An aspartate stands out at this site on a roadblock/LC7 domain-containing protein from Streptomyces, placing a negative charge in a loop beside a run of hydrophobic strand residues. The target sequence was: MSVPAYASVAEILAAVRVNVMGVSGTVLSTVDGLLVAADTESSHPESVAALSASAHSIAWRLAAETGGGALRELVTRSAGRHVVIEAVGERALLTVIGDEGLDMTGLGSELSDAVERLAAILRGDAPA

The starting design was an 87-residue minibinder: HIDVEIERDGDDVTVRVTLDEDNFAPVLRAAAAIRDLVVDLGYTYTGSIEINENGEFELLFRLRKGPNAIDFSAADVRAVIEAALDD

Folding the sequences together gives this model.
Amino acid sequence: MSVPAYASVAEILAAVRVNVMGVSGTVLSTVDGLLVAADTESSHPESVAALSASAHSIAWRLAAETGGGALRELVTRSAGRHVVIEAVGERALLTVIGDEGLDMTGLGSELSDAVERLAAILRGDAPA
Amino acid sequence: HIDVEIERDGDDVTVRVTLDEDNFAPVLRAAAAIRDLVVDLGYTYTGSIEINENGEFELLFRLRKGPNAIDFSAADVRAVIEAALDD
């Protein structure tokens, strides 16, 4: 059965956008760059998934090369957009797209919860 | 259980795999196996994991042939998926 698990993922992604000021989209993808789900107005969530995997891979290598251990988070800051990429378990990524007013403190709290819940779903642990 | 469809249009190859699984974990293992196969055979890809109208997981790989890409079959794809799910 996959429909209830997918619905739970969609609900979690939407909650991040609704509960955090400045979030315009969320994308769940695999570390291999495959799109799993998106809550975004972007017409190209598959491109975001692919780019997130590439960026995460490069950032992971940089963290390892500099002795930082496992990569936890990658943040890009652009003039009008901020993008946050968080690891979800060992095989997935959560990408948050925000505008310049993104509430980074509020995002951190909401992301911690979302990442934990998504990781459980992807492992096959029933969240409820 | 495992349905594999391959469509070819010049250098573009689309692989669509339908899996009758109950959760994401085995689907992620299958996706990784397909990725390893197609990259090893000389393709680049994008793709997605979706739920079809029958509630089944559906993996979509949009492949592009590299200069020395090697042809493969639905049976090749099915074999790597079966190996990945046999644990």
């Amino acid at each position: 059965m996959s429909v209830p698990a997918y619905a739970s993922v969609a609900e979690i992604l939407a909650a991040v956008r609704v509960n955090v000021m400045g979030v315009s989209g969320t994308v769940l993808s695999t570390v291999d760059g495959l799109l799993v789900a998106a809550d975004t107005e972007s017409s190209h969530p598959e491109s975001v998934a692919a780019l997130s995997a590439s960026a995460h891979s490069i950032a992971w290598r940089l963290a390892a090369e500099t002795g930082g251990g496992a990569l936890r988070e990658l943040v890009t800051r652009s003039a009008g957009r901020h993008v946050v990429i968080e690891a979800v378990g060992e095989r997935a990524l959560l990408t948050v797209i925000g505008d310049e007013g993104l509430d980074m403190t509020g995002l951190g709290s909401e992301l911690s919860d979302a990442v934990e819940r998504l990781a459980a779903i992807l492992r096959g642990d029933a969240p409820a | 259980h495992i349905d594999v469809e391959i469509e070819r249009d010049g250098d573009d190859v689309t692989v669509r795999v339908t899996l009758d699984e109950d959760n994401f974990a085995p689907v992620l293992r299958a996706a990784a196996a397909i990725r390893d196969l197609v990259v090893d055979l000389g393709y680049t890809y994008t793709g997605s994991i979706e739920i079809n109208e029958n509630g089944e997981f559906e993996l979509l790989f949009r492949l592009r042939k590299g200069p020395n890409a090697i042809d493969f079959s639905a049976a090749d794809v099915r074999a790597v998926i079966e190996a990945a799910l046999d644990d």

None of these binders was made or assayed, and all structures and binding effects were predicted.

The binder's third strand paired with the target through backbone hydrogen bonds from Gly47 and Ile49 to target Leu35. Its first helix laid Phe24 and Leu28 against target Leu122, while binder Arg35 and Tyr45 engaged the target's loop aspartate, Asp32.

The first design changed leucine 28 to phenylalanine, replacing a helix side chain that rested on target Leu122. This appeared to improve predicted binding greatly, and the change was kept. The ring retained that contact and also reached target Thr30, Val36 and Arg91, probably filling more of the space between the target's helix and strands.

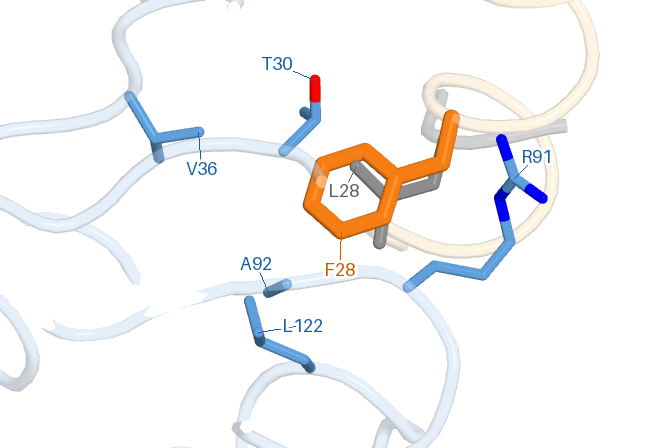
Leucine 28 to phenylalanine, with the old side chain in gray, the new in orange, and target Thr30, Val36, Arg91 and Leu122 in blue. Throughout, dashed lines are the polar contacts of just the one model drawn; the text goes by what most predictions agree on, which may be fewer bonds.

The next design changed phenylalanine 28 to tyrosine, glycine 55 to asparagine and arginine 62 to lysine. Phe28 held the contacts just described, Gly55 grazed target Val3, and Arg62 formed a salt bridge with target Glu46. On evaluation, the combination hurt modelled binding and was dropped. Tyr28 hydrogen-bonded to target Asp32 but left Val36 and Leu122, and Asn55 settled on target Val3. The salt bridge disappeared, as did binder Phe24's contact with target Ile121. These losses may have outweighed the gains, though no single change could be blamed.

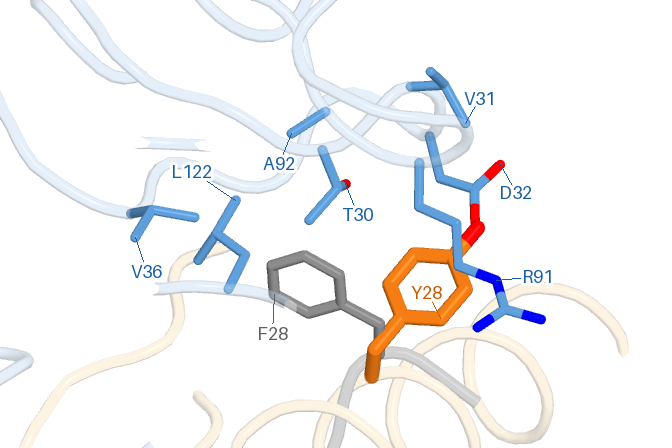
Phenylalanine 28 to tyrosine, with target Thr30, Asp32, Val36, Arg91 and Leu122.

Alanine 31 to valine, glycine 47 to methionine and isoleucine 51 to tryptophan came together. The original residues had, respectively, brushed target Leu34, bonded to the backbone of Leu35 and leaned on Tyr6. The set was predicted to weaken binding severely, and the binder could no longer be placed reliably. All three side chains had grown, so crowding was a plausible cause.

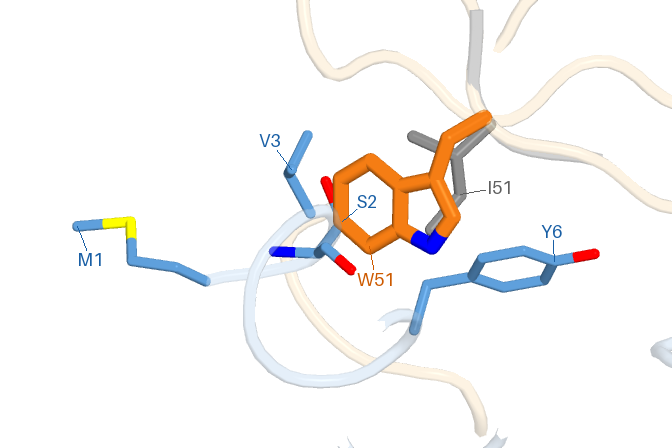
Isoleucine 51 to tryptophan, overlaid on the earlier design's pose beside target Ser2, Val3 and Tyr6.

Isoleucine 51 to valine shortened the strand residue lying against target Tyr6. The computed verdict was a binder roughly equivalent to the best design so far, so isoleucine stayed. Valine still met target Tyr6 and added Ser2 and Val3, suggesting that the missing carbon mattered little.

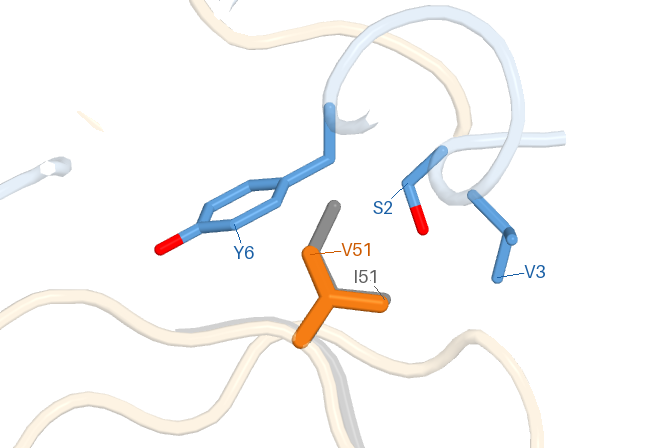
Isoleucine 51 to valine, with target Ser2, Val3 and Tyr6.

Isoleucine 49 to valine trimmed a residue that touched target Leu34 and hydrogen-bonded to Leu35. It appeared to have little effect on predicted binding and was not retained. Both interactions survived, joined by a contact with target Val36. Valine, also branched at its beta carbon, probably suited the strand equally well.

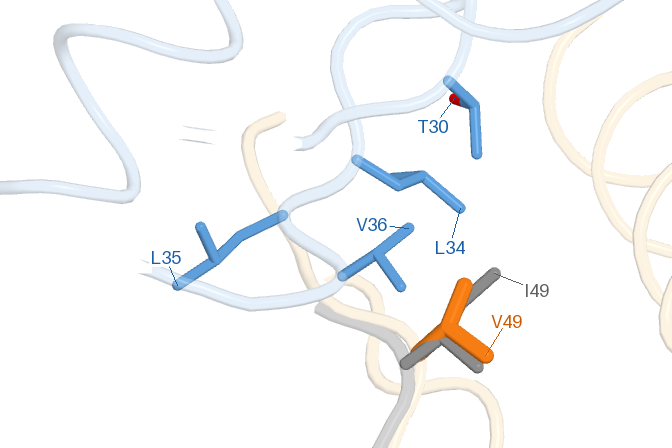
Isoleucine 49 to valine, with target Leu34, Leu35 and Val36.

Threonine 46 to glycine removed a side chain in only glancing contact with target Leu34 and Glu46. When binding was computed, the change hurt it badly. Gly46 still grazed target Leu34, but neighboring binder Tyr45 lost its hydrogen bond to the backbone of target Asp32. Glycine's flexibility may have loosened the strand that positioned the tyrosine.

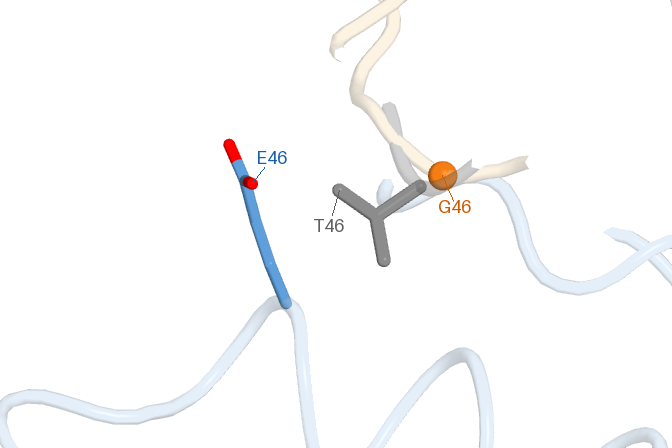
Threonine 46 to glycine, with target Glu46.

Glycine 47 to lysine added a side chain where the binder's backbone paired with target Leu35. This sharply weakened predicted binding, leaving no dependable model of the complex. The close approach of the strands probably left little room for a long, charged residue.

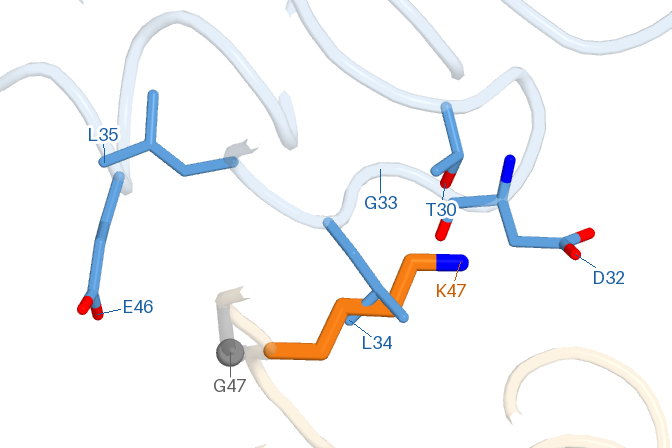
Glycine 47 to lysine, overlaid on the earlier design's pose near target Gly33, Leu34, Leu35 and Glu46.

Isoleucine 51 to tyrosine revisited the contact with target Tyr6. The variant was judged about equal in predicted binding and was not adopted. The ring lay against target Val3 and Tyr6, and, taken with the valine result, suggested a position tolerant of different shapes.

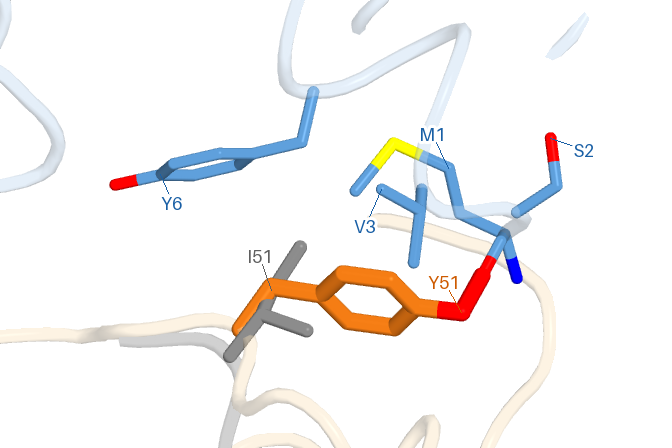
Isoleucine 51 to tyrosine, with target Ser2, Val3 and Tyr6.

Another design combined aspartate 22 to alanine, tyrosine 45 to serine and isoleucine 49 to valine. Asp22, in a loop, had skimmed target Met1 and Ser2; Tyr45 had bonded to target Asp32 and covered Leu34; and Ile49 had engaged target Leu34 and Leu35. The combination appeared to impair modelled binding greatly, and no convincing arrangement emerged. Since Val49 alone had been tolerated, losing the tyrosine's ring and hydroxyl was the likeliest cause, although that change was not isolated.

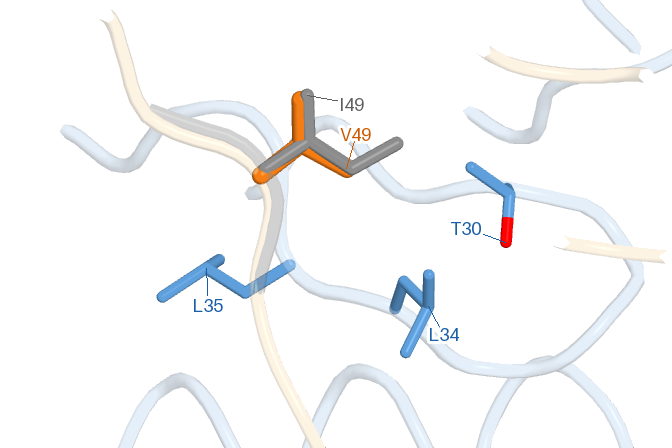
Isoleucine 49 to valine, with target Thr30, Leu34 and Leu35.

Phenylalanine 24 to tyrosine added a hydroxyl to the helix ring resting on target Ile121 and Leu122. Evaluation showed that it helped predicted binding, and Tyr24 joined Phe28 in the best design so far. The ring kept both contacts and also met target Val36. It may have sat more snugly, but no hydrogen bond to the target accounted for the hydroxyl's benefit.

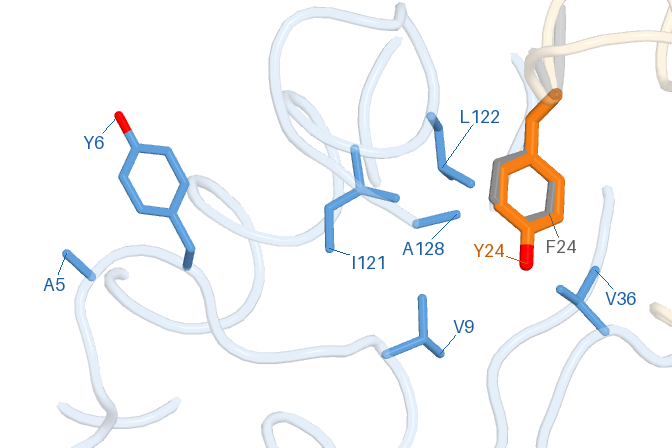
Phenylalanine 24 to tyrosine, with target Val36, Ile121, Leu122 and Ala128.

Threonine 46 to isoleucine, glycine 47 to phenylalanine and isoleucine 49 to leucine all fell in the pairing strand. Thr46 had brushed target Leu34 and Glu46, while the other two bonded to target Leu35, with Ile49 also against target Leu34. Together they were predicted to weaken binding drastically, and the binder's position became uncertain. Bulk at position 47 was again a reasonable suspect, though the other changes could have contributed.

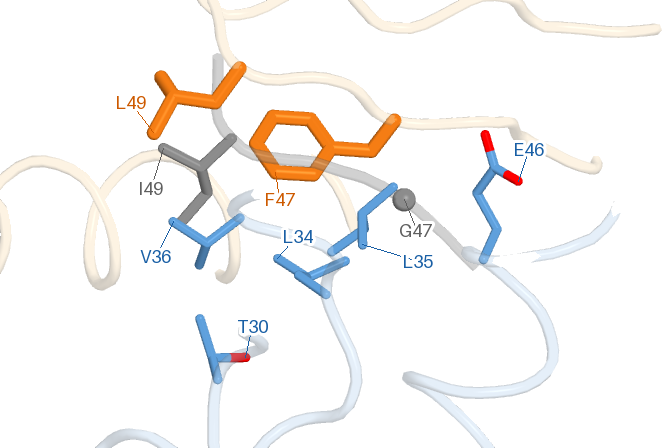
Glycine 47 to phenylalanine and isoleucine 49 to leucine, with target Leu34, Leu35 and Val36.

Histidine 1 to serine altered the binder's amino terminus, which had no lasting contact with the target. The predicted verdict was an essentially equivalent binder, and histidine remained. Serine likewise stayed clear of the interface, presumably explaining the indifference.

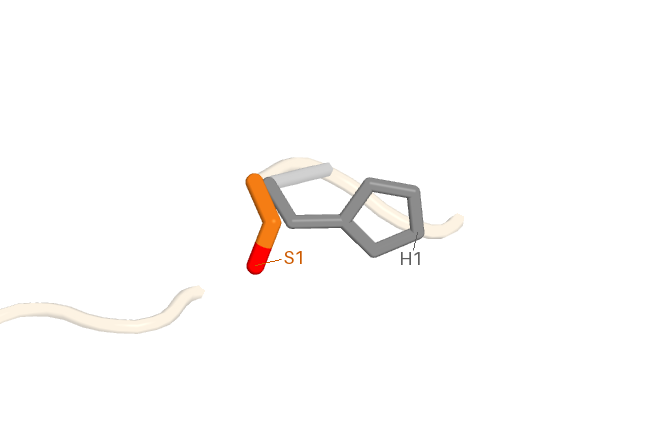
Histidine 1 to serine, with no target residue near enough to be drawn.

Alanine 25 to lysine lengthened a helix residue that, in the best design so far, only grazed target Leu122. The change appeared to impair predicted binding and was discarded. Lys25 made a backbone hydrogen bond with target Leu122 and lay against Arg123, so the added contacts did not explain the decline. Repulsion between the two positive side chains was one possibility.

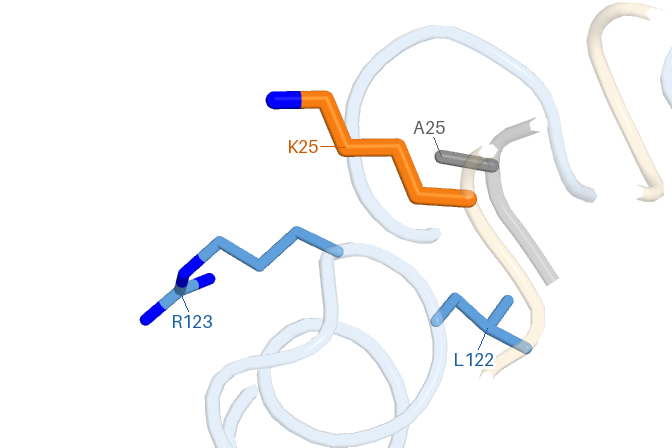
Alanine 25 to lysine, with target Leu122 and Arg123.

The following design changed phenylalanine 28 to leucine, arginine 35 to lysine and threonine 46 to serine. Phe28 had touched target Thr30, Val36, Arg91 and Leu122; Arg35 had formed a salt bridge with target Asp32; and Thr46 had skirted target Leu34 and Glu46. Evaluated together, they helped computed binding, and all three were carried forward. Leu28 retained only target Arg91 and Leu122, while Lys35 and Ser46 preserved their predecessors' contacts. Elsewhere, binder Tyr24 reached target Ala128, binder Ala25 met target Arg123, and binder Ile49 drew away from target Leu34. A small resettling of the interface may have offset the loss of the previously helpful ring, but this design could not apportion the credit.

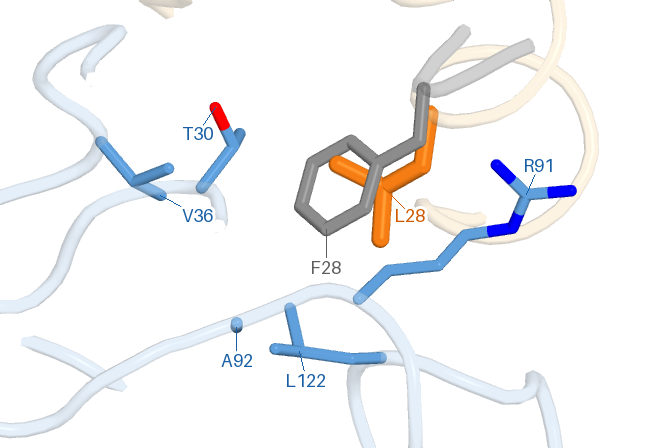
Phenylalanine 28 to leucine, with target Thr30, Val36, Arg91 and Leu122.

Tyrosine 24 to tryptophan, alanine 32 to lysine and phenylalanine 61 to tryptophan were then combined. Tyr24 had rested on target Val36, Ile121, Leu122 and Ala128; binder Ala32 had brushed target Asp32 and Arg91; and Phe61, in the fourth strand, had lain against target Leu34. The set greatly weakened predicted binding and was dropped. All these contacts persisted, and binder Ile49 regained target Leu34, so the contacts offered no explanation. Two bulkier rings, or a positive charge near target Arg91, may have strained the fit.

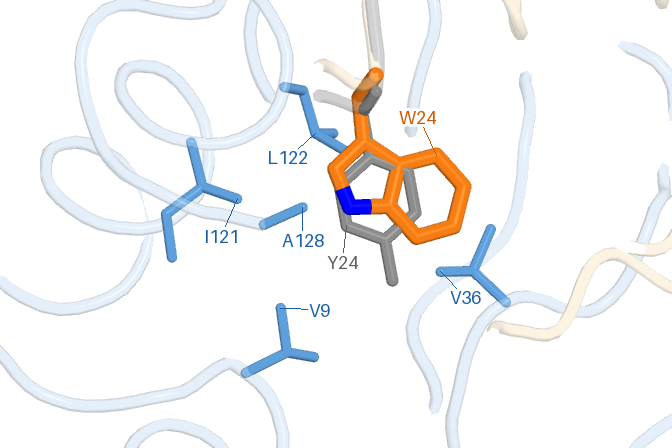
Tyrosine 24 to tryptophan, with target Val36, Ile121, Leu122 and Ala128.

Lysine 35 to arginine restored the starting helix residue at the salt bridge with target Asp32. The predicted verdict was an impaired binder, so lysine stayed. Arginine made the same bridge and packing contact, leaving the preference unexplained, but the comparison suggested that Lys35 had contributed to the gain when it arrived with Leu28 and Ser46.

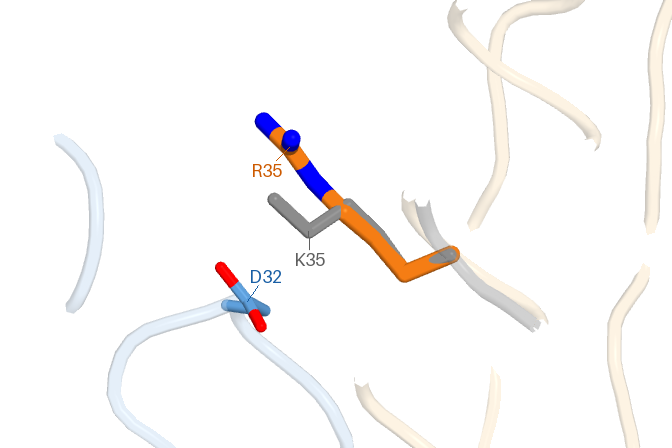
Lysine 35 to arginine, with target Asp32.

Tyrosine 24 to phenylalanine removed the hydroxyl from the ring touching target Val36, Ile121, Leu122 and Ala128. This appeared to impair modelled binding, and tyrosine remained. Phe24 left target Ala128 and gained Ala5, Tyr6 and Val9, while binder Asp22, Gly55 and Phe57 picked up interactions with target Met1 or Ser2. The binder may have shifted toward the target's amino terminus, where extra contacts apparently brought little benefit.

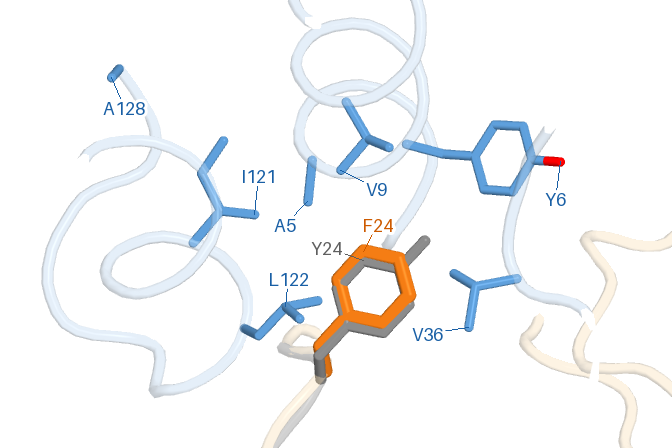
Tyrosine 24 to phenylalanine, with target Ala5, Tyr6, Val9, Val36, Ile121, Leu122 and Ala128.

The best design overall differed from the start by Tyr24, Lys35 and Ser46, and was predicted to bind far better, with a confidently modelled interface. Its sequence was: HIDVEIERDGDDVTVRVTLDEDNYAPVLRAAAAIKDLVVDLGYTYSGSIEINENGEFELLFRLRKGPNAIDFSAADVRAVIEAALDD

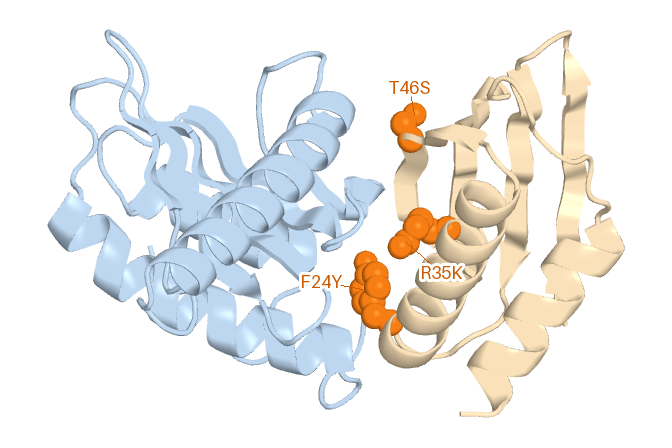
The final complex, with the target in pale blue, the binder in pale orange, and the side chains that differ from the start as orange spheres.

The predictions favored a binder that paired its strand with target Leu35 through glycine at position 47 and isoleucine or valine at 49, with threonine or serine at 46. Around target Asp32 they preferred lysine to arginine at 35, alongside the hydrogen-bonding Tyr45. Against target Leu122 and its neighbors they favored tyrosine at 24, alanine at 25 and a hydrophobic residue at 28, where phenylalanine helped alone but leucine served in the best combination. Binder Phe61 against target Leu34 and binder Arg62 opposite target Glu46 also remained in place, while position 51 accepted valine or tyrosine. The predictions argued against long or bulky side chains at 47, glycine at 46 and lysine at 25, and, less certainly because they came only in combinations, against the tryptophans and the loss of Tyr45.